Biochemist: The target is a bacterial YcfA family protein: MSNIPVLKPQEVVRILENLEFVEVRQKGSHRQFRHEDGRATTVPFHKGRDISPKLLRQIASDIELTVEAMLEAR

The starting binder is this nanobody: QVQLVESGGGMVQPGGSLRLSCAASGFTSRVYYDSWVRRAPGKGPEWVSYIASLSGSTDYADSVKGRFTISRDNAKNTLYLQMNSLKPEDTALYYCAREDLARPRGSGPIWGQGTQVTVSS

Backbone model:
Amino acid sequence: MSNIPVLKPQEVVRILENLEFVEVRQKGSHRQFRHEDGRATTVPFHKGRDISPKLLRQIASDIELTVEAMLEAR
Amino acid sequence: QVQLVESGGGMVQPGGSLRLSCAASGFTSRVYYDSWVRRAPGKGPEWVSYIASLSGSTDYADSVKGRFTISRDNAKNTLYLQMNSLKPEDTALYYCAREDLARPRGSGPIWGQGTQVTVSS
Repeated sequence: MSNIPVLKPQEVVRILENLEFVEVRQKGSHRQFRHEDGRATTVPFHKGRDISPKLLRQIASDIELTVEAMLEAR
Repeated sequence: QVQLVESGGGMVQPGGSLRLSCAASGFTSRVYYDSWVRRAPGKGPEWVSYIASLSGSTDYADSVKGRFTISRDNAKNTLYLQMNSLKPEDTALYYCAREDLARPRGSGPIWGQGTQVTVSS
């Protein structure tokens, strides 16, 4: 994988929901997601601010997928 | 409970075509990869193609690009491999596999038993 896209927070939430994560709480601008198997991650929701490739890698790591695999759930 | 069953293999002359099918049953996941993998005589497994269930993204090994087409019929929960312009080197046992992307902590891909494709004069 040579290119990691910049995604909007809503796109990342949709990916997480398609991967069977559910939102469990919101702390300020940060929305926390959890899977029944214990995996968890957090998505920042700042208006007008996209999810950087660095943060997308961190979210992919939290959910134990490659970024490439994660993006197949978009 | 979950099962993948391949069919459609057979003997064909070089230049011919076959369509392989892989019927899936018992799966509940919505986001997965379906793949075709082949094993030629005397060789290890070779990845052929995949299709992502949700995005529909596909990719192919260089050796089959332009000749093989992977597709899926969601209503029938069936994966296909259309193989055109077949060559003797395509002779192999072809397997389908499904990997659930929502459950990376699971037991890994589920495999079928394979269907034989033989390309010879």

Structural biologist: All structures and binding effects here come from computation, not experiment.

Biochemist: What do the binder substitutions Y33P, R103K and P104A do?

Structural biologist: Computed binding goes down sharply. Originally, binder Y33 rests on target A69 and E72, R103 forms salt bridges with target E20 and E36, and P104 lies against target R39 and L65. The variant cannot be placed reliably. Lysine keeps the charge, but adding one proline and removing another may reshape both loops.

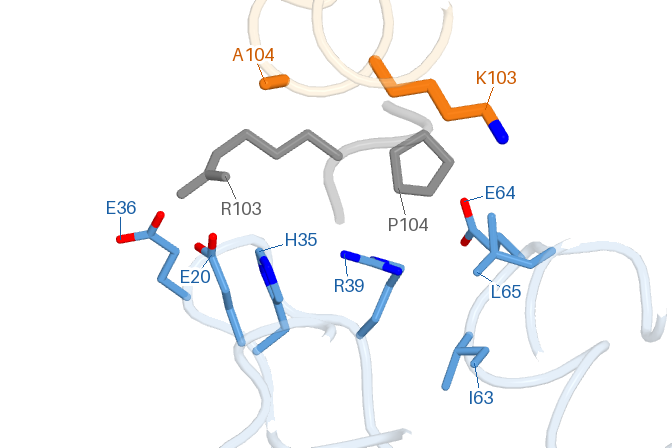
P104A and R103K are overlaid on the earlier pose near target E20, E36, R39 and L65, with old side chains gray, new ones orange and target residues blue. The close-ups each come from a single predicted structure, whose polar contacts are dashed; the description keeps to bonds found in a majority of the models.

Biochemist: What about R30M and R105S?

Structural biologist: The modelled interface deteriorates badly, leaving no dependable pose. Binder R30 only grazes target N18, whereas R105 pairs with target E64, hydrogen-bonds to the D37 backbone and leans on R39. Losing that long arginine is the likelier cause.

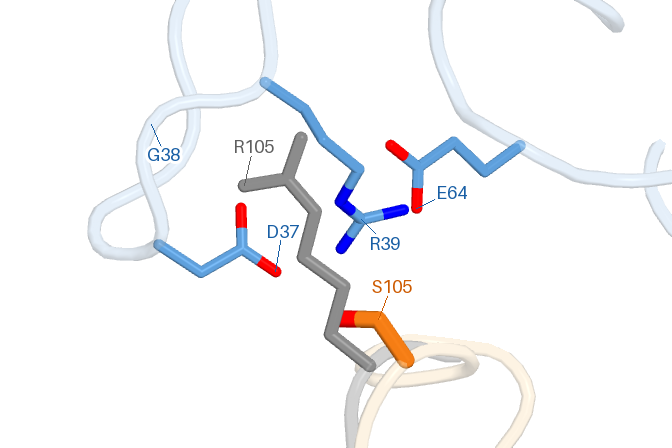
R105S is shown with target D37, R39 and E64.

Biochemist: And A52G, S57R and A102V?

Structural biologist: Computed binding goes up, and this becomes the parent sequence. In CDR3, V102 covers target L19 and E20 as alanine did, keeping the backbone hydrogen bond to target R39 but not H35. In CDR2, positions 52 and 57 now only brush target E72. Binder L101 gains packing against target A69 and E72, while R105 loses contacts. Extra nonpolar burial may outweigh the losses, though no substitution is isolated.

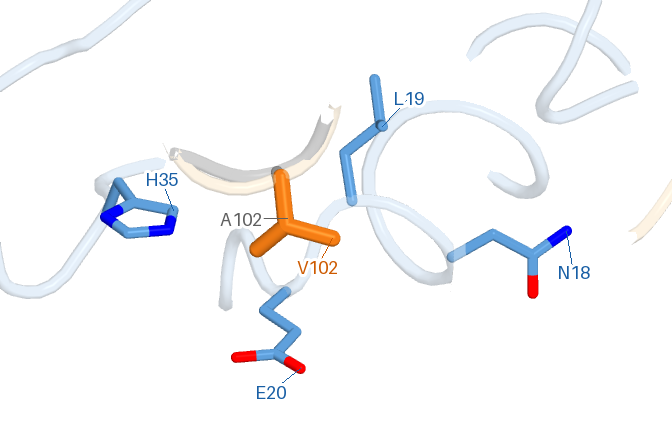
A102V is shown beside target L19, E20 and H35.

Biochemist: How does that parent sequence respond to Y50T, R57I and L101V?

Structural biologist: Its modelled interface deteriorates greatly. Binder Y50 loses its hydrogen bond to target E72, and neither T50 nor I57 holds a contact. V101 touches target L19, L65 and A69 but leaves E72. Neighbouring binder residues pick up E72, apparently without compensating.

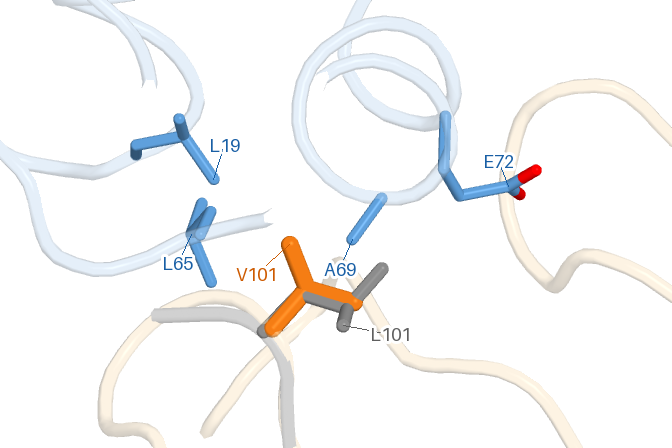
L101V appears among target L19, L65, A69 and E72.

Biochemist: What happens with V31G, Y33V and Y50D?

Structural biologist: Computed binding goes far down, with no clear docking position. Glycine removes the CDR1 side chain that sits against target N18, L19 and A73, and valine shrinks the one on target A69 and E72. Aspartate may also repel E72, which accepted a hydrogen bond from binder Y50.

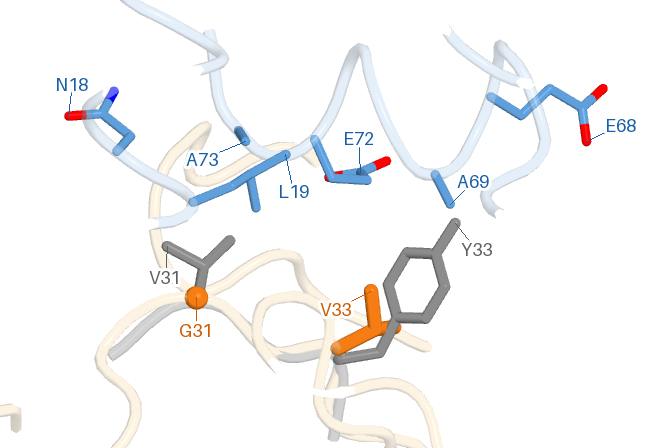
Y33V and V31G are drawn with target N18, L19, A69, E72 and A73.

Biochemist: And G52S, V102A and P109G?

Structural biologist: The modelled interface deteriorates severely, and the pose becomes uncertain. Binder G52 hardly meets the target and P109 has no stable contact, while V102 covers target L19 and E20. Less packing there, or a floppier CDR3 with glycine, could be responsible.

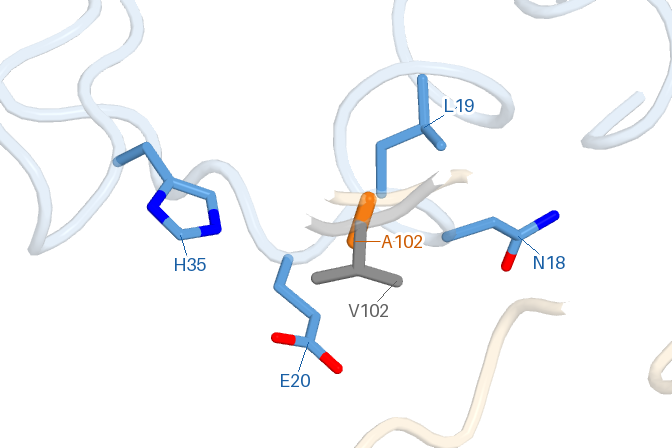
V102A appears beside target L19, E20 and H35.

Biochemist: What comes of Y33E with R105P?

Structural biologist: Computed binding goes down steeply, and no trustworthy pose emerges. Glutamate replaces a ring lying on target A69 and E72, plausibly setting acid against acid. Binder R105 has no persistent contact in this parent sequence, but proline could distort CDR3.

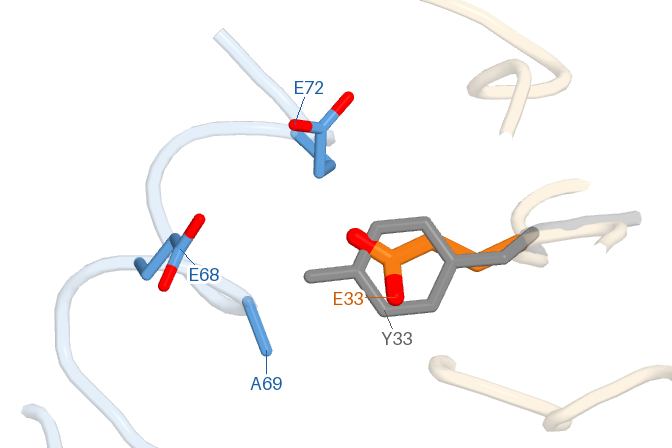
Y33E is shown with target E68, A69 and E72.

Biochemist: How about S55P and R103I?

Structural biologist: The modelled interface deteriorates so much that placement is unreliable. Proline lacks the hydroxyl of binder S55, a hydrogen-bond partner of target E72, and isoleucine cannot reproduce R103's salt bridges to target E20 and E36. Either loss could matter.

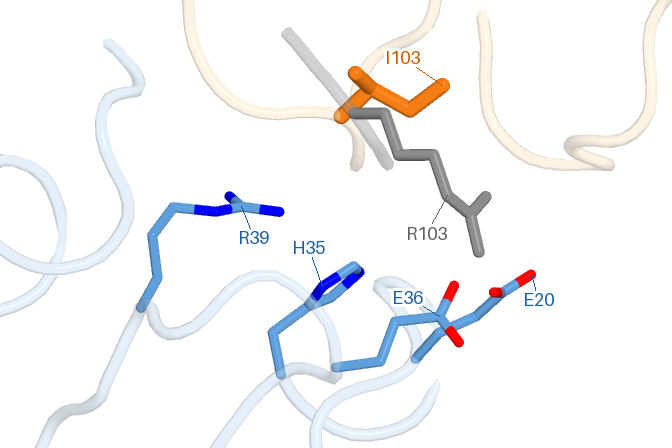
R103I is overlaid on the earlier pose near target E20 and E36.

Biochemist: What do Y33R and S55L give?

Structural biologist: The modelled interface improves, making this the new parent sequence. Binder position 33 trades packing on target A69 and E72 for a salt bridge with E68 on the same helix. Position 55 trades its hydrogen bond to target E72 for packing against R74. A positive charge seems suited to this acidic helix, and leucine can lie along an arginine's hydrocarbon stem, but their contributions cannot be separated.

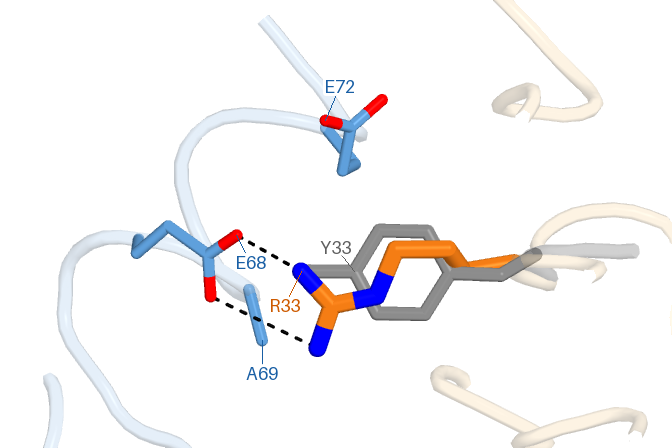
Y33R is drawn beside target E68, A69 and E72.

Biochemist: And Y50F, R57K and L101I?

Structural biologist: Computed binding goes down heavily, without a settled pose. Binder Y50 and R57 only skim the target, while L101 presses on target E72. Isoleucine's branching may fit poorly, but the contacts do not explain so large a loss.

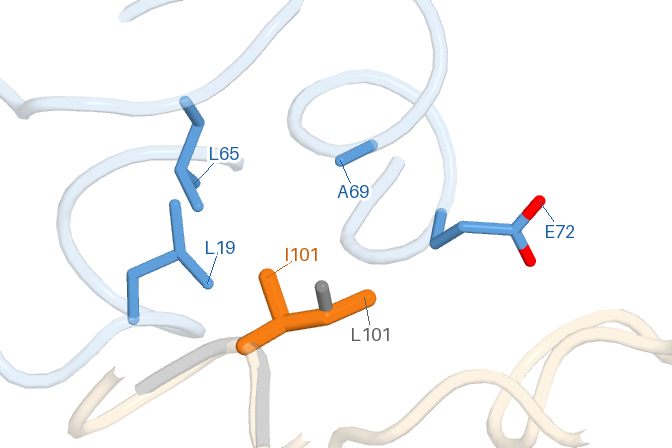
L101I appears with target L19, L65, A69 and E72.

Biochemist: What about R33E, L54I and E99M?

Structural biologist: The modelled interface deteriorates markedly. Binder E33 loses the salt bridge to target E68, and charge repulsion is a reasonable suspect. Position 54 shifts from target N18 and A73 to E72, and binder L55 leaves target R74. Position 99 makes no lasting contact either way.

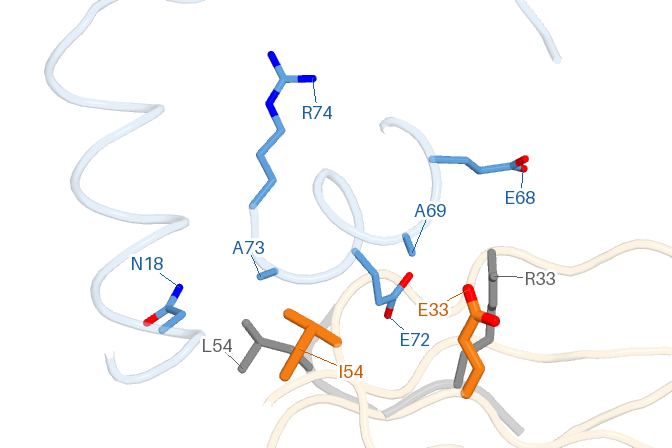
L54I and R33E are shown with target N18, E68, E72 and A73.

Biochemist: How do V31L and Y50K fare?

Structural biologist: Computed binding goes down a long way, and the variant has no convincing placement. Leucine may be too bulky where binder V31 fits against target N18, L19 and A73. Lysine might also disturb the binder, although Y50 only brushes target E68 and E72.

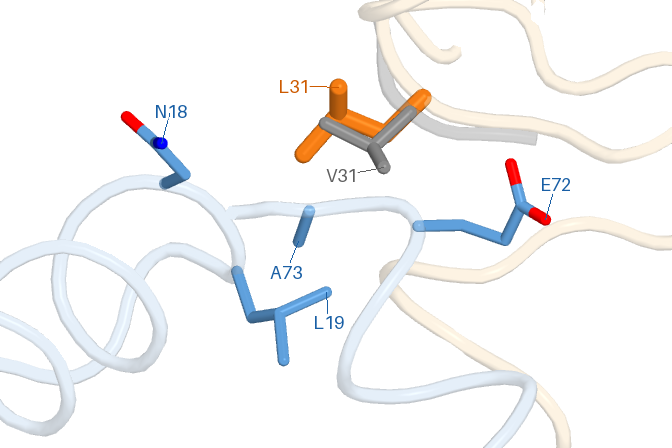
V31L is drawn among target N18, L19 and A73.

Biochemist: And G52S, L54R and G108N?

Structural biologist: Computed binding goes up, so all three enter the parent sequence. Where glycine scarcely reached, binder S52 hydrogen-bonds to target E72 and nestles against it. R54 gives up leucine's contact with target N18, stays on A73, and hydrogen-bonds to the backbone of A73 and R74. Arginine plausibly suits the exposed oxygens at this chain end. Binder R33 and L55 also gain packing on target E72, and R105 regains the target D37 backbone. N108 has no regular partner, so the CDR2 changes seem likelier contributors.

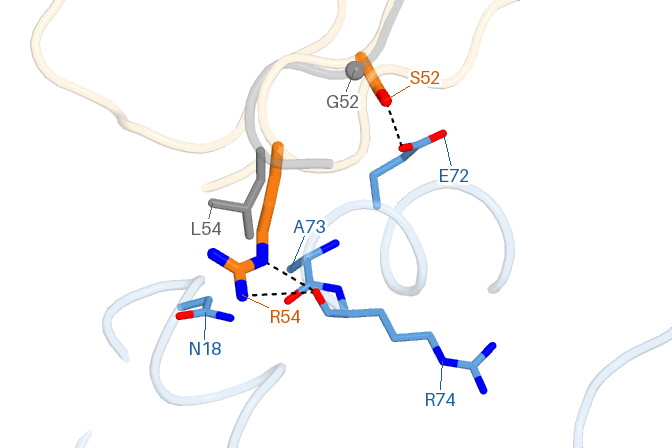
L54R and G52S appear with target E72, A73 and R74.

Biochemist: What happens with V31L and S52R?

Structural biologist: The modelled interface deteriorates sharply. Binder R52 forms a salt bridge with target E72, but L31 exchanges target L19 for N18, R54 loses its hydrogen bond to target A73, and R33 and L55 lose some packing. The larger side chains may push their neighbours out of place.

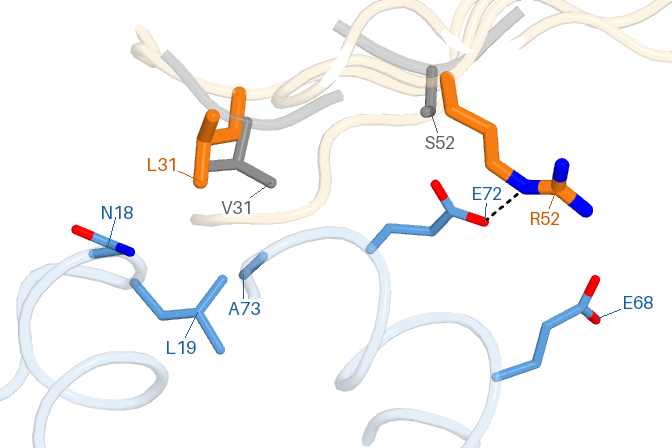
V31L and S52R are shown near target N18, L19, E72 and A73.

Biochemist: What about V102K, R103F and R105N?

Structural biologist: Computed binding goes down drastically, leaving the pose unresolved. Lysine puts a charge where valine covers target L19, and the other substitutions remove the arginines paired with target E20, E36 and E64. CDR3 probably loses both its nonpolar fit and its charge pairing.

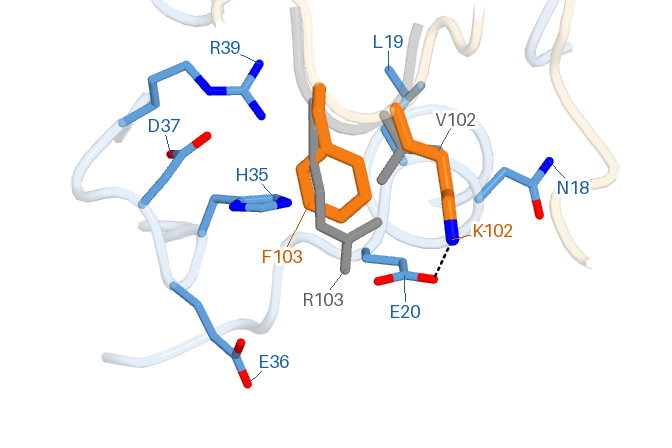
V102K and R103F are drawn with target L19, E20 and E36.

Biochemist: And S52K with R105S?

Structural biologist: The modelled interface deteriorates greatly, with no credible docking. Lysine may crowd the spot where binder S52 bonds to target E72, while serine at 105 cannot form arginine's salt bridge to target E64.

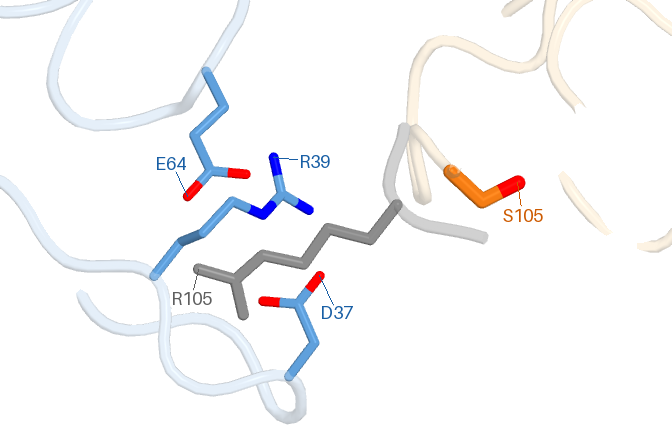
R105S appears beside target D37, R39 and E64.

Biochemist: What do R33Y, R54L and V102A do?

Structural biologist: Computed binding goes far down with these starting residues restored. Binder Y33 touches target E72 but not A69. L54 regains target N18 but loses the backbone hydrogen bonds to A73 and R74, perhaps the main cost. A102 keeps valine's partners, though with less surface to bury.

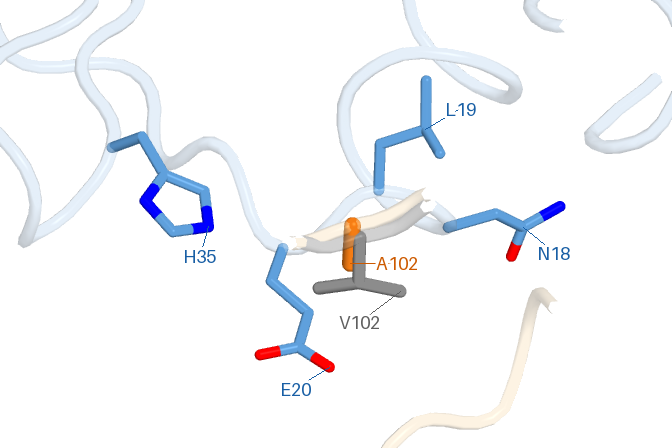
V102A is shown with target L19, E20 and H35.

Biochemist: How about R54Q, L101F and P104L?

Structural biologist: The modelled interface deteriorates severely. Binder F101 adds contact with target A69, and L104 with target E64, but Q54 moves to target E72, abandoning the A73 and R74 backbone. Binder R33 swaps its packing for a salt bridge to E72, and L55 slips off that residue. The added bulk apparently cannot repay these losses.

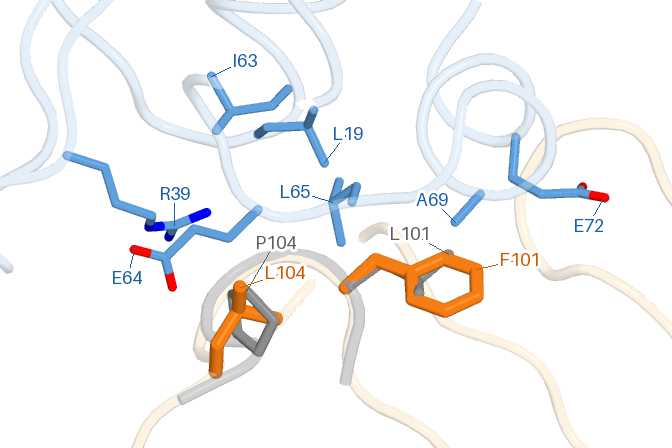
L101F and P104L appear with target R39, E64, L65, A69 and E72.

Biochemist: And R54D, R103Y and R105Y?

Structural biologist: Computed binding goes down steeply, and the binder's position is undetermined. Aspartate cannot donate arginine's hydrogen bonds to the backbone of target A73 and R74, and tyrosines cannot form salt bridges with target E20, E36 and E64. Losing so much positive charge probably suits this acidic surface poorly.

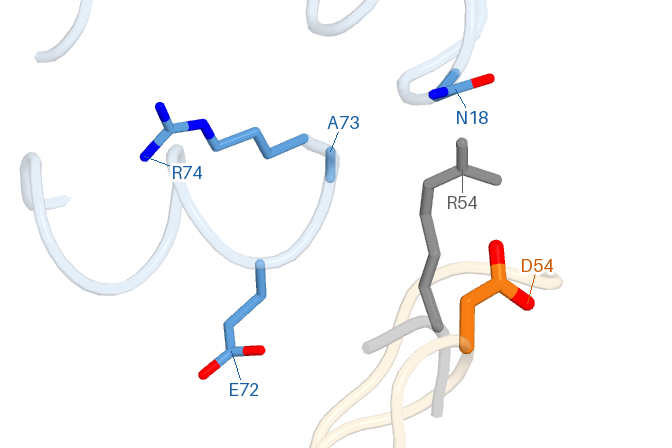
R54D is overlaid on the earlier pose near target E72, A73 and R74.

Biochemist: Which design is best overall?

Structural biologist: The variant carrying Y33R, A52S, L54R, S55L, S57R, A102V and G108N relative to the start. Its computed binding is far higher, and its interface is confidently predicted: QVQLVESGGGMVQPGGSLRLSCAASGFTSRVYRDSWVRRAPGKGPEWVSYISSRLGRTDYADSVKGRFTISRDNAKNTLYLQMNSLKPEDTALYYCAREDLVRPRGSNPIWGQGTQVTVSS

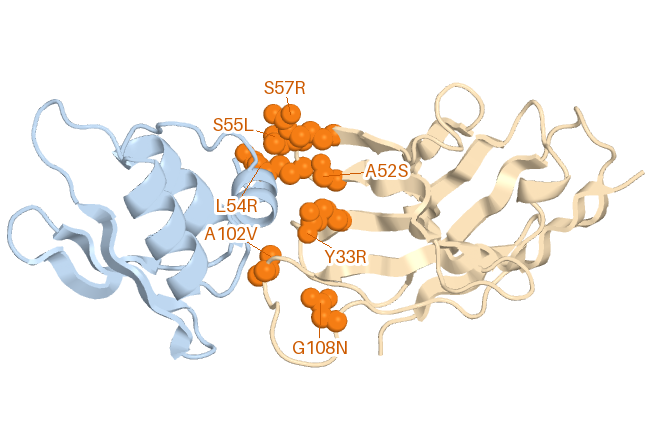
The whole final complex shows the target in pale blue, the binder in pale orange and side chains that differ from the start as orange spheres.

Biochemist: What does this target want from a binder?

Structural biologist: The predictions favor compact nonpolar contacts surrounded by well-placed arginines. In CDR3, that means R103 for target E20 and E36, and R105 for target E64 and the D37 backbone. Alongside them, binder L101 lies on target E72, V102 on target L19 and E20, and P104 on target R39 and L65.

In CDR1, they favor a modest hydrophobic residue, V31, against target L19 and A73, and R33 along the acidic helix, where it ends up resting on target A69 and E72. In CDR2, they favor a small hydrogen-bond donor, S52, for target E72, a long one, R54, for the target's terminal backbone, and nonpolar L55 against target E72 and R74.

They disfavor acids at binder positions 33 and 54, glycine or leucine at 31, long side chains at 52, and replacing L101, R103, P104 or R105. Because every variant combines substitutions, each single-position preference remains an inference.